The target is a FaeA-like protein from Pantoea.

Target sequence: MKNLAYKIQCEAKWNQLQETEKKPKMKDVMMCLIKRQAEGIMTRDVADECDMSIYAARNWLLKLENNGLLKKEPGRKSCKWFIL

Starting nanobody, numbered sequentially along the chain: EVQLVESGGGVVQPGGSLRLSCAASGFTFRDYDIAWYRQAAGIERELIASINPRGKPYYVDSVKGRFTISRDNSENTMYLQMNSLRAEDTGLYYCARFDEDRDDTVYWGQGTLVTVSS

Computed backbone of the complex, before any changes:
Amino acid sequence: MKNLAYKIQCEAKWNQLQETEKKPKMKDVMMCLIKRQAEGIMTRDVADECDMSIYAARNWLLKLENNGLLKKEPGRKSCKWFIL
Amino acid sequence: EVQLVESGGGVVQPGGSLRLSCAASGFTFRDYDIAWYRQAAGIERELIASINPRGKPYYVDSVKGRFTISRDNSENTMYLQMNSLRAEDTGLYYCARFDEDRDDTVYWGQGTLVTVSS
């Protein structure tokens, strides 16, 4: 149930972001997050799965966090990203 | 202490070329992805290119075909060859190292100024 509800929420936010960003790579990053929603995902894992530099992956993840779609795990040595 | 020191900026005419350098110290350079960012006046720093430890480059669309990122692991130095420069390339160019192991910290150099004007 969390997968479906989150996917619907992401599609609504995605449509809003698509109108302002016009960037298909954000969709790829969001799909990586959905695949790993229970365990969280590292920035390096996003970069590897989406075939992009770790810097680009970080930029997309920060953009999604700023739009309320995910958060960083607080207090961890290695940063993991979790869907909200 | 991680240090990144940019050099090679200057004033050039449109269509000209510059080569930037980023000298790195205080970490095992060969093990890290390193990037170039730029910042035009009044806007956020933007990623323009990066290069992984094995030399695979990444470019944003606005510089693809005009800029070439490279690295020399024996000299702990990253380079950015900028060709066909345009007025919109004017800005402060930073090298950066991302540290995914230390709370996603980004280490920045001081920046080197590139001015493209006719």

All structures and binding changes here are computed predictions, not lab measurements.

The first round changes the binder's Ala35 to Ser and Arg102 to Glu. Ala35, in CDR1, rests against the target's Tyr55, while Arg102, in CDR3, has no steady partner. The pair is predicted to weaken binding, so the start remains the running best. The variant has no reliable pose. A hydroxyl may be unwelcome beside the ring, but the charge reversal could also matter.

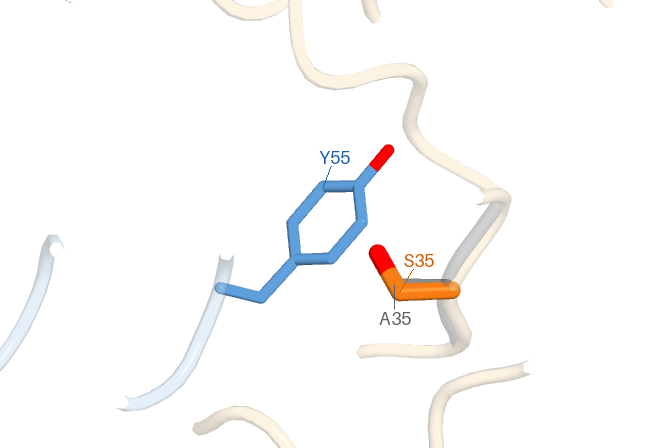
Ala35 to Ser, overlaid on the earlier pose, with the old side chain gray, the new one orange and the target's Tyr55 blue. Throughout, dashed lines are the polar contacts of just the one model drawn; the text follows the consensus of the predictions, so the two can differ.

Next come Ser50 to Val and Arg102 to Trp. Ser50, in CDR2, hydrogen bonds to the target's Ser53 and touches its Tyr55. Predicted binding weakens, and the binder cannot be placed with confidence. Valine has no hydroxyl for that bond, a plausible cost, though the tryptophan's share is unknown.

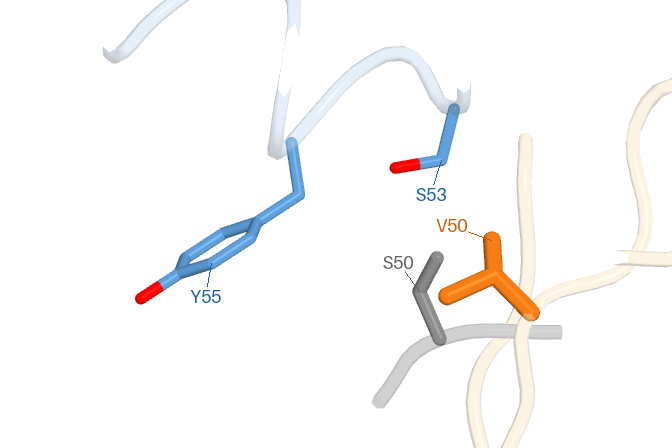
Ser50 to Val beside the target's Ser53 and Tyr55.

Round three pairs Asp33 to Ile with Val106 to Tyr. Asp33, in CDR1, forms a salt bridge with the target's Arg44 and contacts its Ile54 and Tyr55; Val106, in CDR3, leans on target Arg58. Together they are predicted to weaken binding sharply. No dependable pose emerges, and either the lost charge or the added bulk could be responsible.

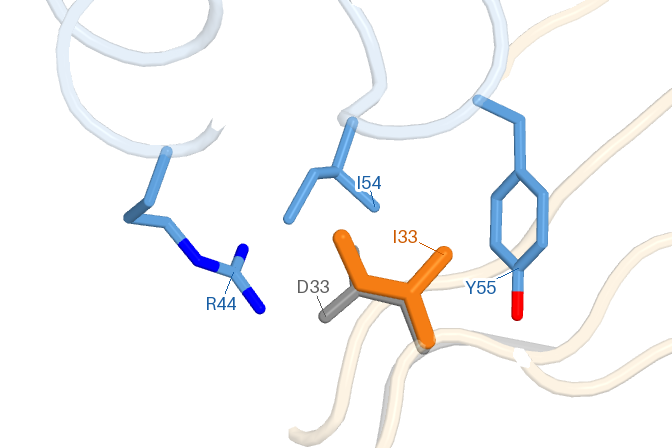
Asp33 to Ile, overlaid on the earlier pose near target Arg44, Ile54 and Tyr55.

Ile34 to Leu is then tried with Phe98 to Ile. Ile34 only grazes the target's Tyr55, whereas Phe98, in CDR3, lies across its Thr43, Ile54, Tyr55 and Arg58. Modelled binding is much weaker, with no trustworthy pose. Losing the broad ring is a natural suspect, but the change at 34 could also disturb the neighboring CDR1 contacts.

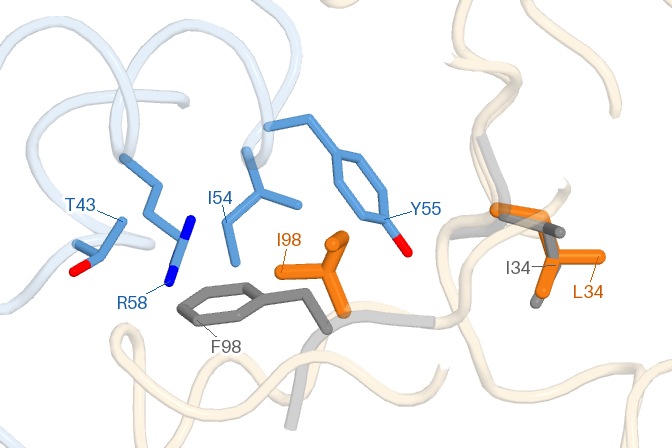
Phe98 to Ile and Ile34 to Leu, overlaid on the earlier pose near target Thr43, Ile54, Tyr55 and Arg58.

Round five makes one substitution, Ser50 to Arg, at the contact with the target's Ser53 and Tyr55. It is predicted to weaken binding severely. The binder's placement becomes uncertain, probably because a long, charged side chain cannot fit where serine sits.

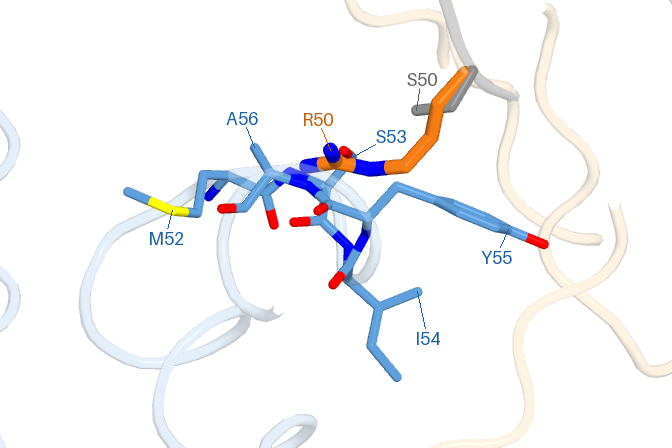
Ser50 to Arg, overlaid on the earlier pose along target Met52 to Ala56.

In CDR3, Asp103 to Gly replaces a residue that only brushes the target's Arg76. This is predicted to strengthen binding, and the variant becomes the running best. Gly103 makes a hydrogen bond, backbone to backbone, with target Lys77. Glycine's flexibility likely lets the two loops meet more closely.

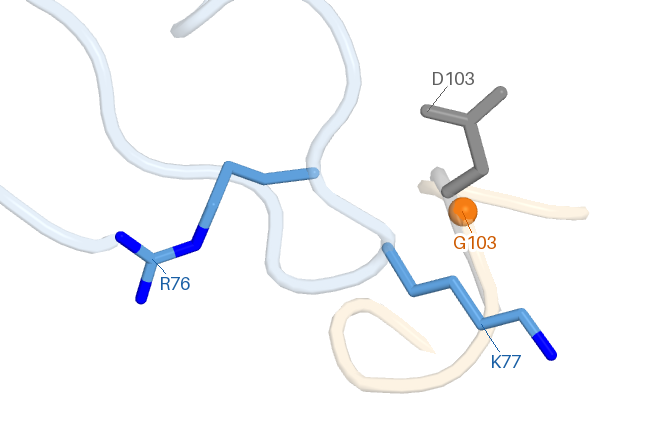
Asp103 to Gly beside the target's Arg76 and Lys77.

Round seven combines Asp33 to Ile with Glu100 to Asp. Both original acids contact the target's Arg44 in the running best. Predicted binding weakens steeply, leaving no reliable pose. Removing one acid and shortening the other may deprive the arginine of its partners.

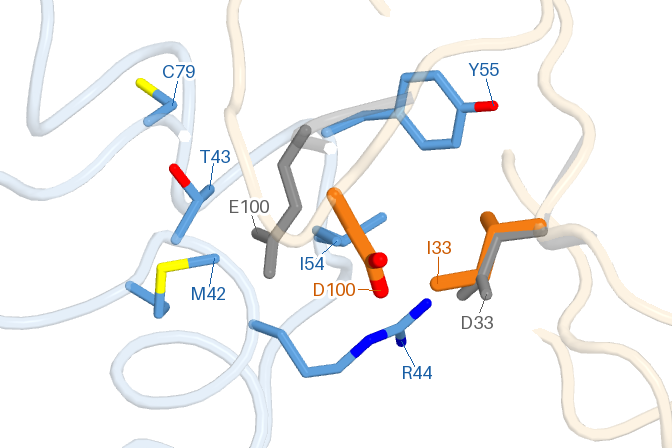
Glu100 to Asp and Asp33 to Ile, overlaid on the earlier pose near target Arg44, Ile54, Tyr55 and Cys79.

Asp33 to Thr follows, changing only the binder's salt-bridge partner for target Arg44. The prediction is again far weaker binding, without a settled pose. Threonine is polar and similar in size, which suggests that the negative charge is what matters, although the branching it shares with isoleucine may hurt too.

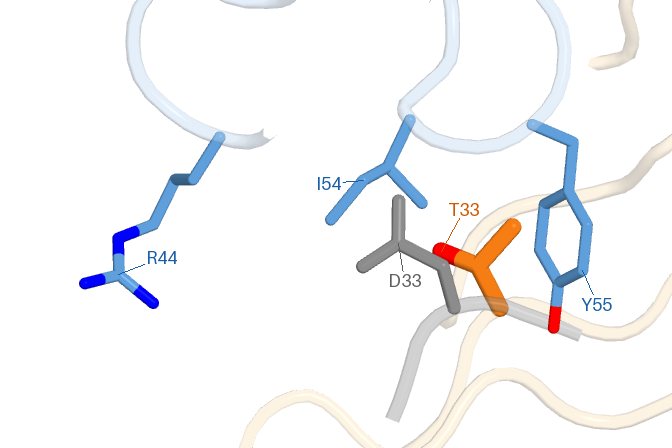
Asp33 to Thr with the target's Arg44, Ile54 and Tyr55.

Round nine brings Tyr58 to His and Phe98 to Met. The binder's Tyr58, in CDR2, sits against target Met52 and Ser53, and Phe98 covers the patch around target Tyr55. The pair is predicted to strengthen binding, and both substitutions carry forward. His58 keeps the same partners, while Met98 holds target Ile54, Tyr55 and Arg58 but loses Thr43. These contacts do not explain the gain.

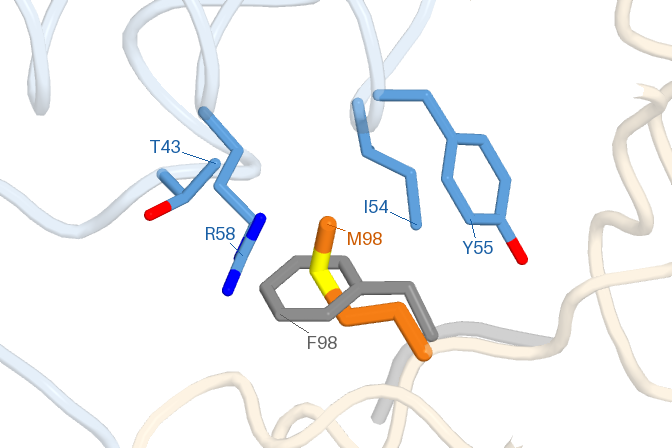
Phe98 to Met among the target's Thr43, Ile54, Tyr55 and Arg58.

Two CDR3 substitutions come next, Asp101 to Ala and Val106 to Ile. Asp101 hardly reaches the target's loop at Arg76, Lys77 and Ser78, and Val106 touches its Arg58. Modelled binding strengthens, giving a new running best.

Ala101 now rests on target Lys77 and hydrogen bonds, main chain to main chain, with Gly75, Lys77 and Cys79. The binder's Glu100 gains a similar bond to that cysteine while losing contact with target Arg44, and Ile106 keeps valine's partner. Closer pairing of the loops seems the likeliest reason, though neither substitution is tested alone.

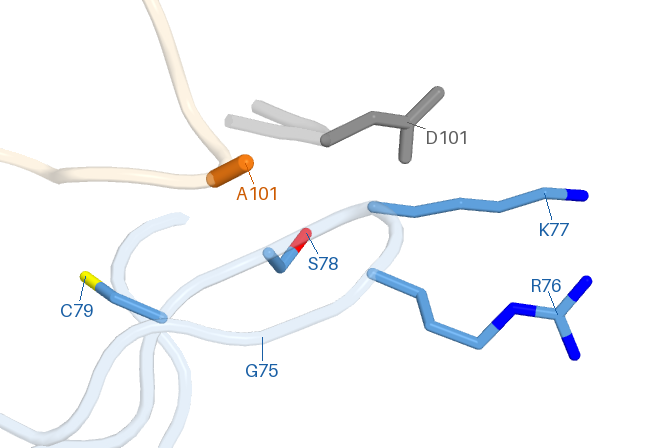
Asp101 to Ala along the target's Gly75 to Cys79.

Round eleven changes Ser50 to Tyr and His58 to Asn. Ser50 touches the target's Tyr55, and His58 its Met52 and Ser53. Binding is predicted to weaken greatly, and no convincing pose is found. Tyrosine may overcrowd position 50, as arginine seems to, and losing the ring at 58 could add to the cost.

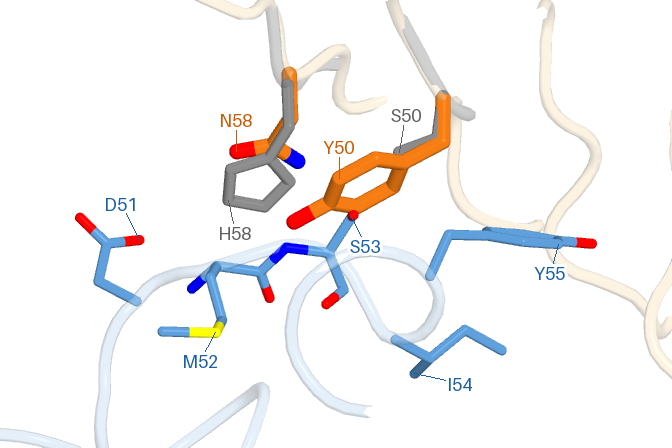
Ser50 to Tyr and His58 to Asn, overlaid on the earlier pose along target Asp51 to Tyr55.

Ala35 to Val adds two methyl groups to another neighbor of the target's Tyr55. The result is much weaker predicted binding. Val35 still touches the ring, but the binder's framework residue Tyr37 no longer does, and CDR3 loses backbone bonds from Glu100 to target Cys79 and from Ala101 to target Gly75. Even this little extra bulk appears to shift how the binder sits.

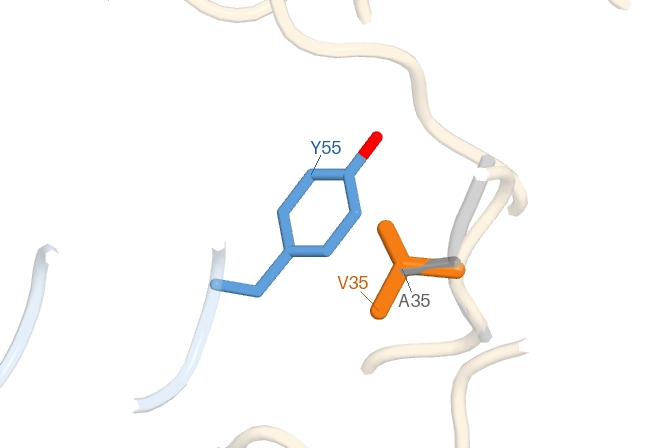
Ala35 to Val next to the target's Tyr55.

Round thirteen takes His58 to Phe and Met98 to Phe. The histidine lies on target Met52 and Ser53, the methionine on target Ile54, Tyr55 and Arg58. Predicted binding strengthens, and both join the running best.

Phe58 keeps its predecessor's contacts, and Phe98 regains target Thr43. Nearby, the binder's Asp104 picks up target Leu62, while Gly103 loses a backbone bond to target Arg58. Nonpolar rings may cover these surfaces better. Since binder positions 58 and 98 change together here and in round nine, neither round shows whether methionine or phenylalanine is better at 98.

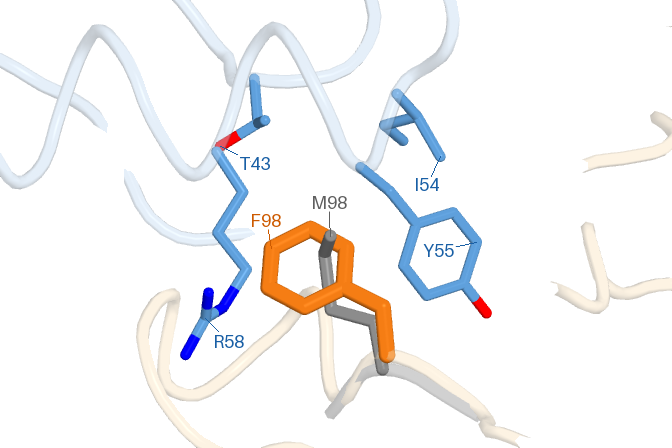
Met98 to Phe among the target's Thr43, Ile54, Tyr55 and Arg58.

Phe98 to Ile now appears alone, replacing the ring that spans target Thr43, Ile54, Tyr55 and Arg58. It is predicted to weaken binding. Ile98 keeps all these partners except Thr43, and although the binder's Asp104 gains contact there, Glu100 and Ala101 lose backbone bonds to the target loop. The ring may therefore help position the rest of CDR3 in a way that a short, branched side chain cannot.

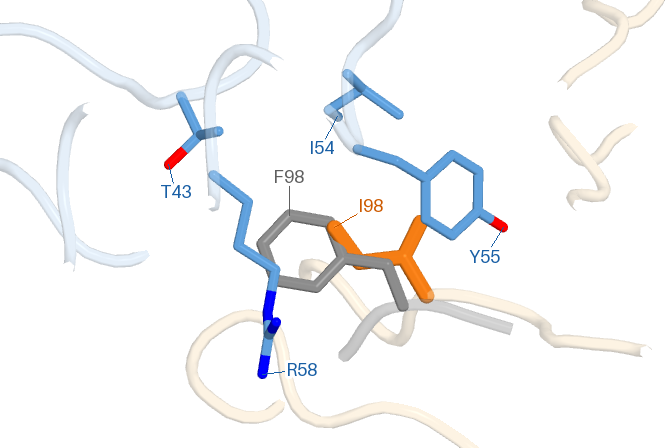
Phe98 to Ile with the target's Thr43, Ile54, Tyr55 and Arg58.

Round fifteen tries Ala101 to Thr and Ile106 to Trp. Ala101 bonds to the backbone of target Gly75 and Lys77, and Ile106 lies against target Arg58. Computed binding weakens dramatically. Thr101 still touches the lysine but loses those bonds, and Trp106 contacts target Tyr55 instead of the arginine, while the binder's Tyr37 loses its hold on that tyrosine. Either larger side chain could be pushing the interface out of place.

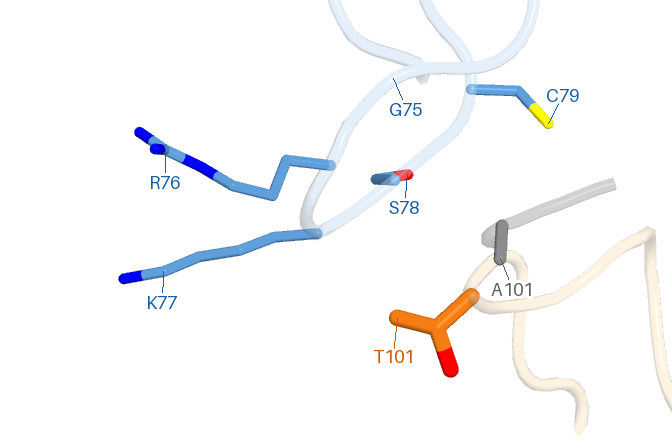
Ala101 to Thr along the target's Gly75 to Cys79.

Glu100 to Asp is then paired with Ala101 to Gly. In the running best, Glu100 forms a salt bridge with the target's Arg44, touches its Ile54 and bonds to its Cys79 backbone, while Ala101 holds target Gly75 and Lys77. The pair is predicted to weaken binding substantially. Asp100 trades the salt bridge for a bond to the arginine's backbone, and Gly101 only skims the loop. Aspartate may be too short, or glycine too mobile, to preserve the pairing.

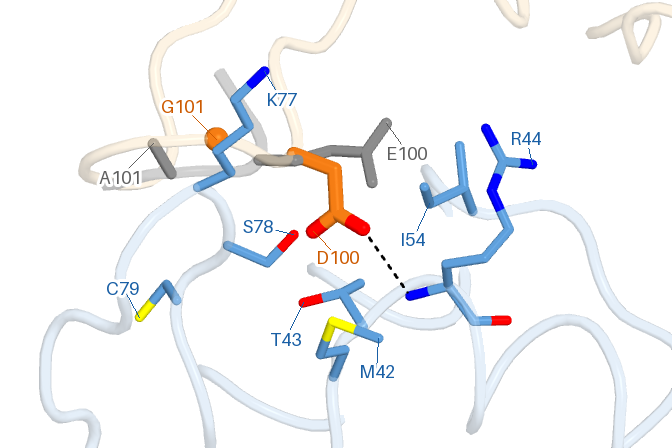
Glu100 to Asp and Ala101 to Gly near target Arg44, Ile54, Lys77, Ser78 and Cys79.

The best design overall comes from round thirteen and is predicted to bind far more strongly than the start, with a confidently modelled interface. It carries Tyr58 to Phe, Asp101 to Ala, Asp103 to Gly and Val106 to Ile.

Final sequence: EVQLVESGGGVVQPGGSLRLSCAASGFTFRDYDIAWYRQAAGIERELIASINPRGKPFYVDSVKGRFTISRDNSENTMYLQMNSLRAEDTGLYYCARFDEARGDTIYWGQGTLVTVSS

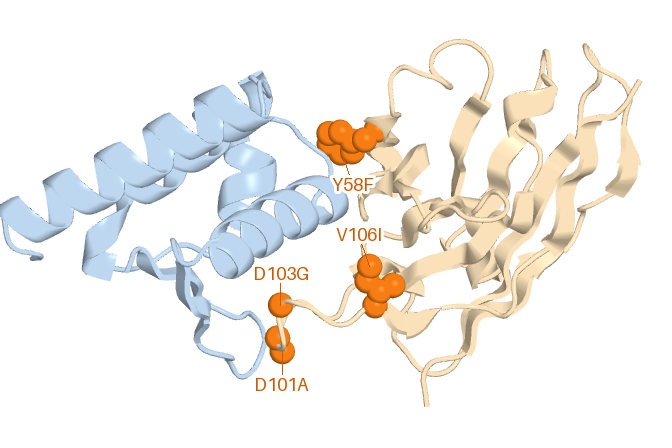
The final complex, with the target pale blue, the binder pale orange and side chains that differ from the start as orange spheres.

Against this target, the predictions favor a binder that fits closely around the target's Tyr55. That means small residues at binder positions 35 and 50, here alanine and serine, alongside Tyr37, Leu47 and a large nonpolar side chain at 98, where phenylalanine outranks isoleucine. They also favor acids facing target Arg44, most clearly Asp33 and probably Glu100. An aromatic ring at binder position 58 and a medium aliphatic side chain at 106 appear suitable, though that evidence comes from paired substitutions.

Along the target's loop from Gly75 to Cys79, the favored contact is backbone pairing, with small residues such as Ala101 and Gly103 in CDR3. The predictions argue against adding bulk at 35 or 50 and against removing the acid at 33. They also disfavor shortening 100 and 101 together, or enlarging 101 and 106 together.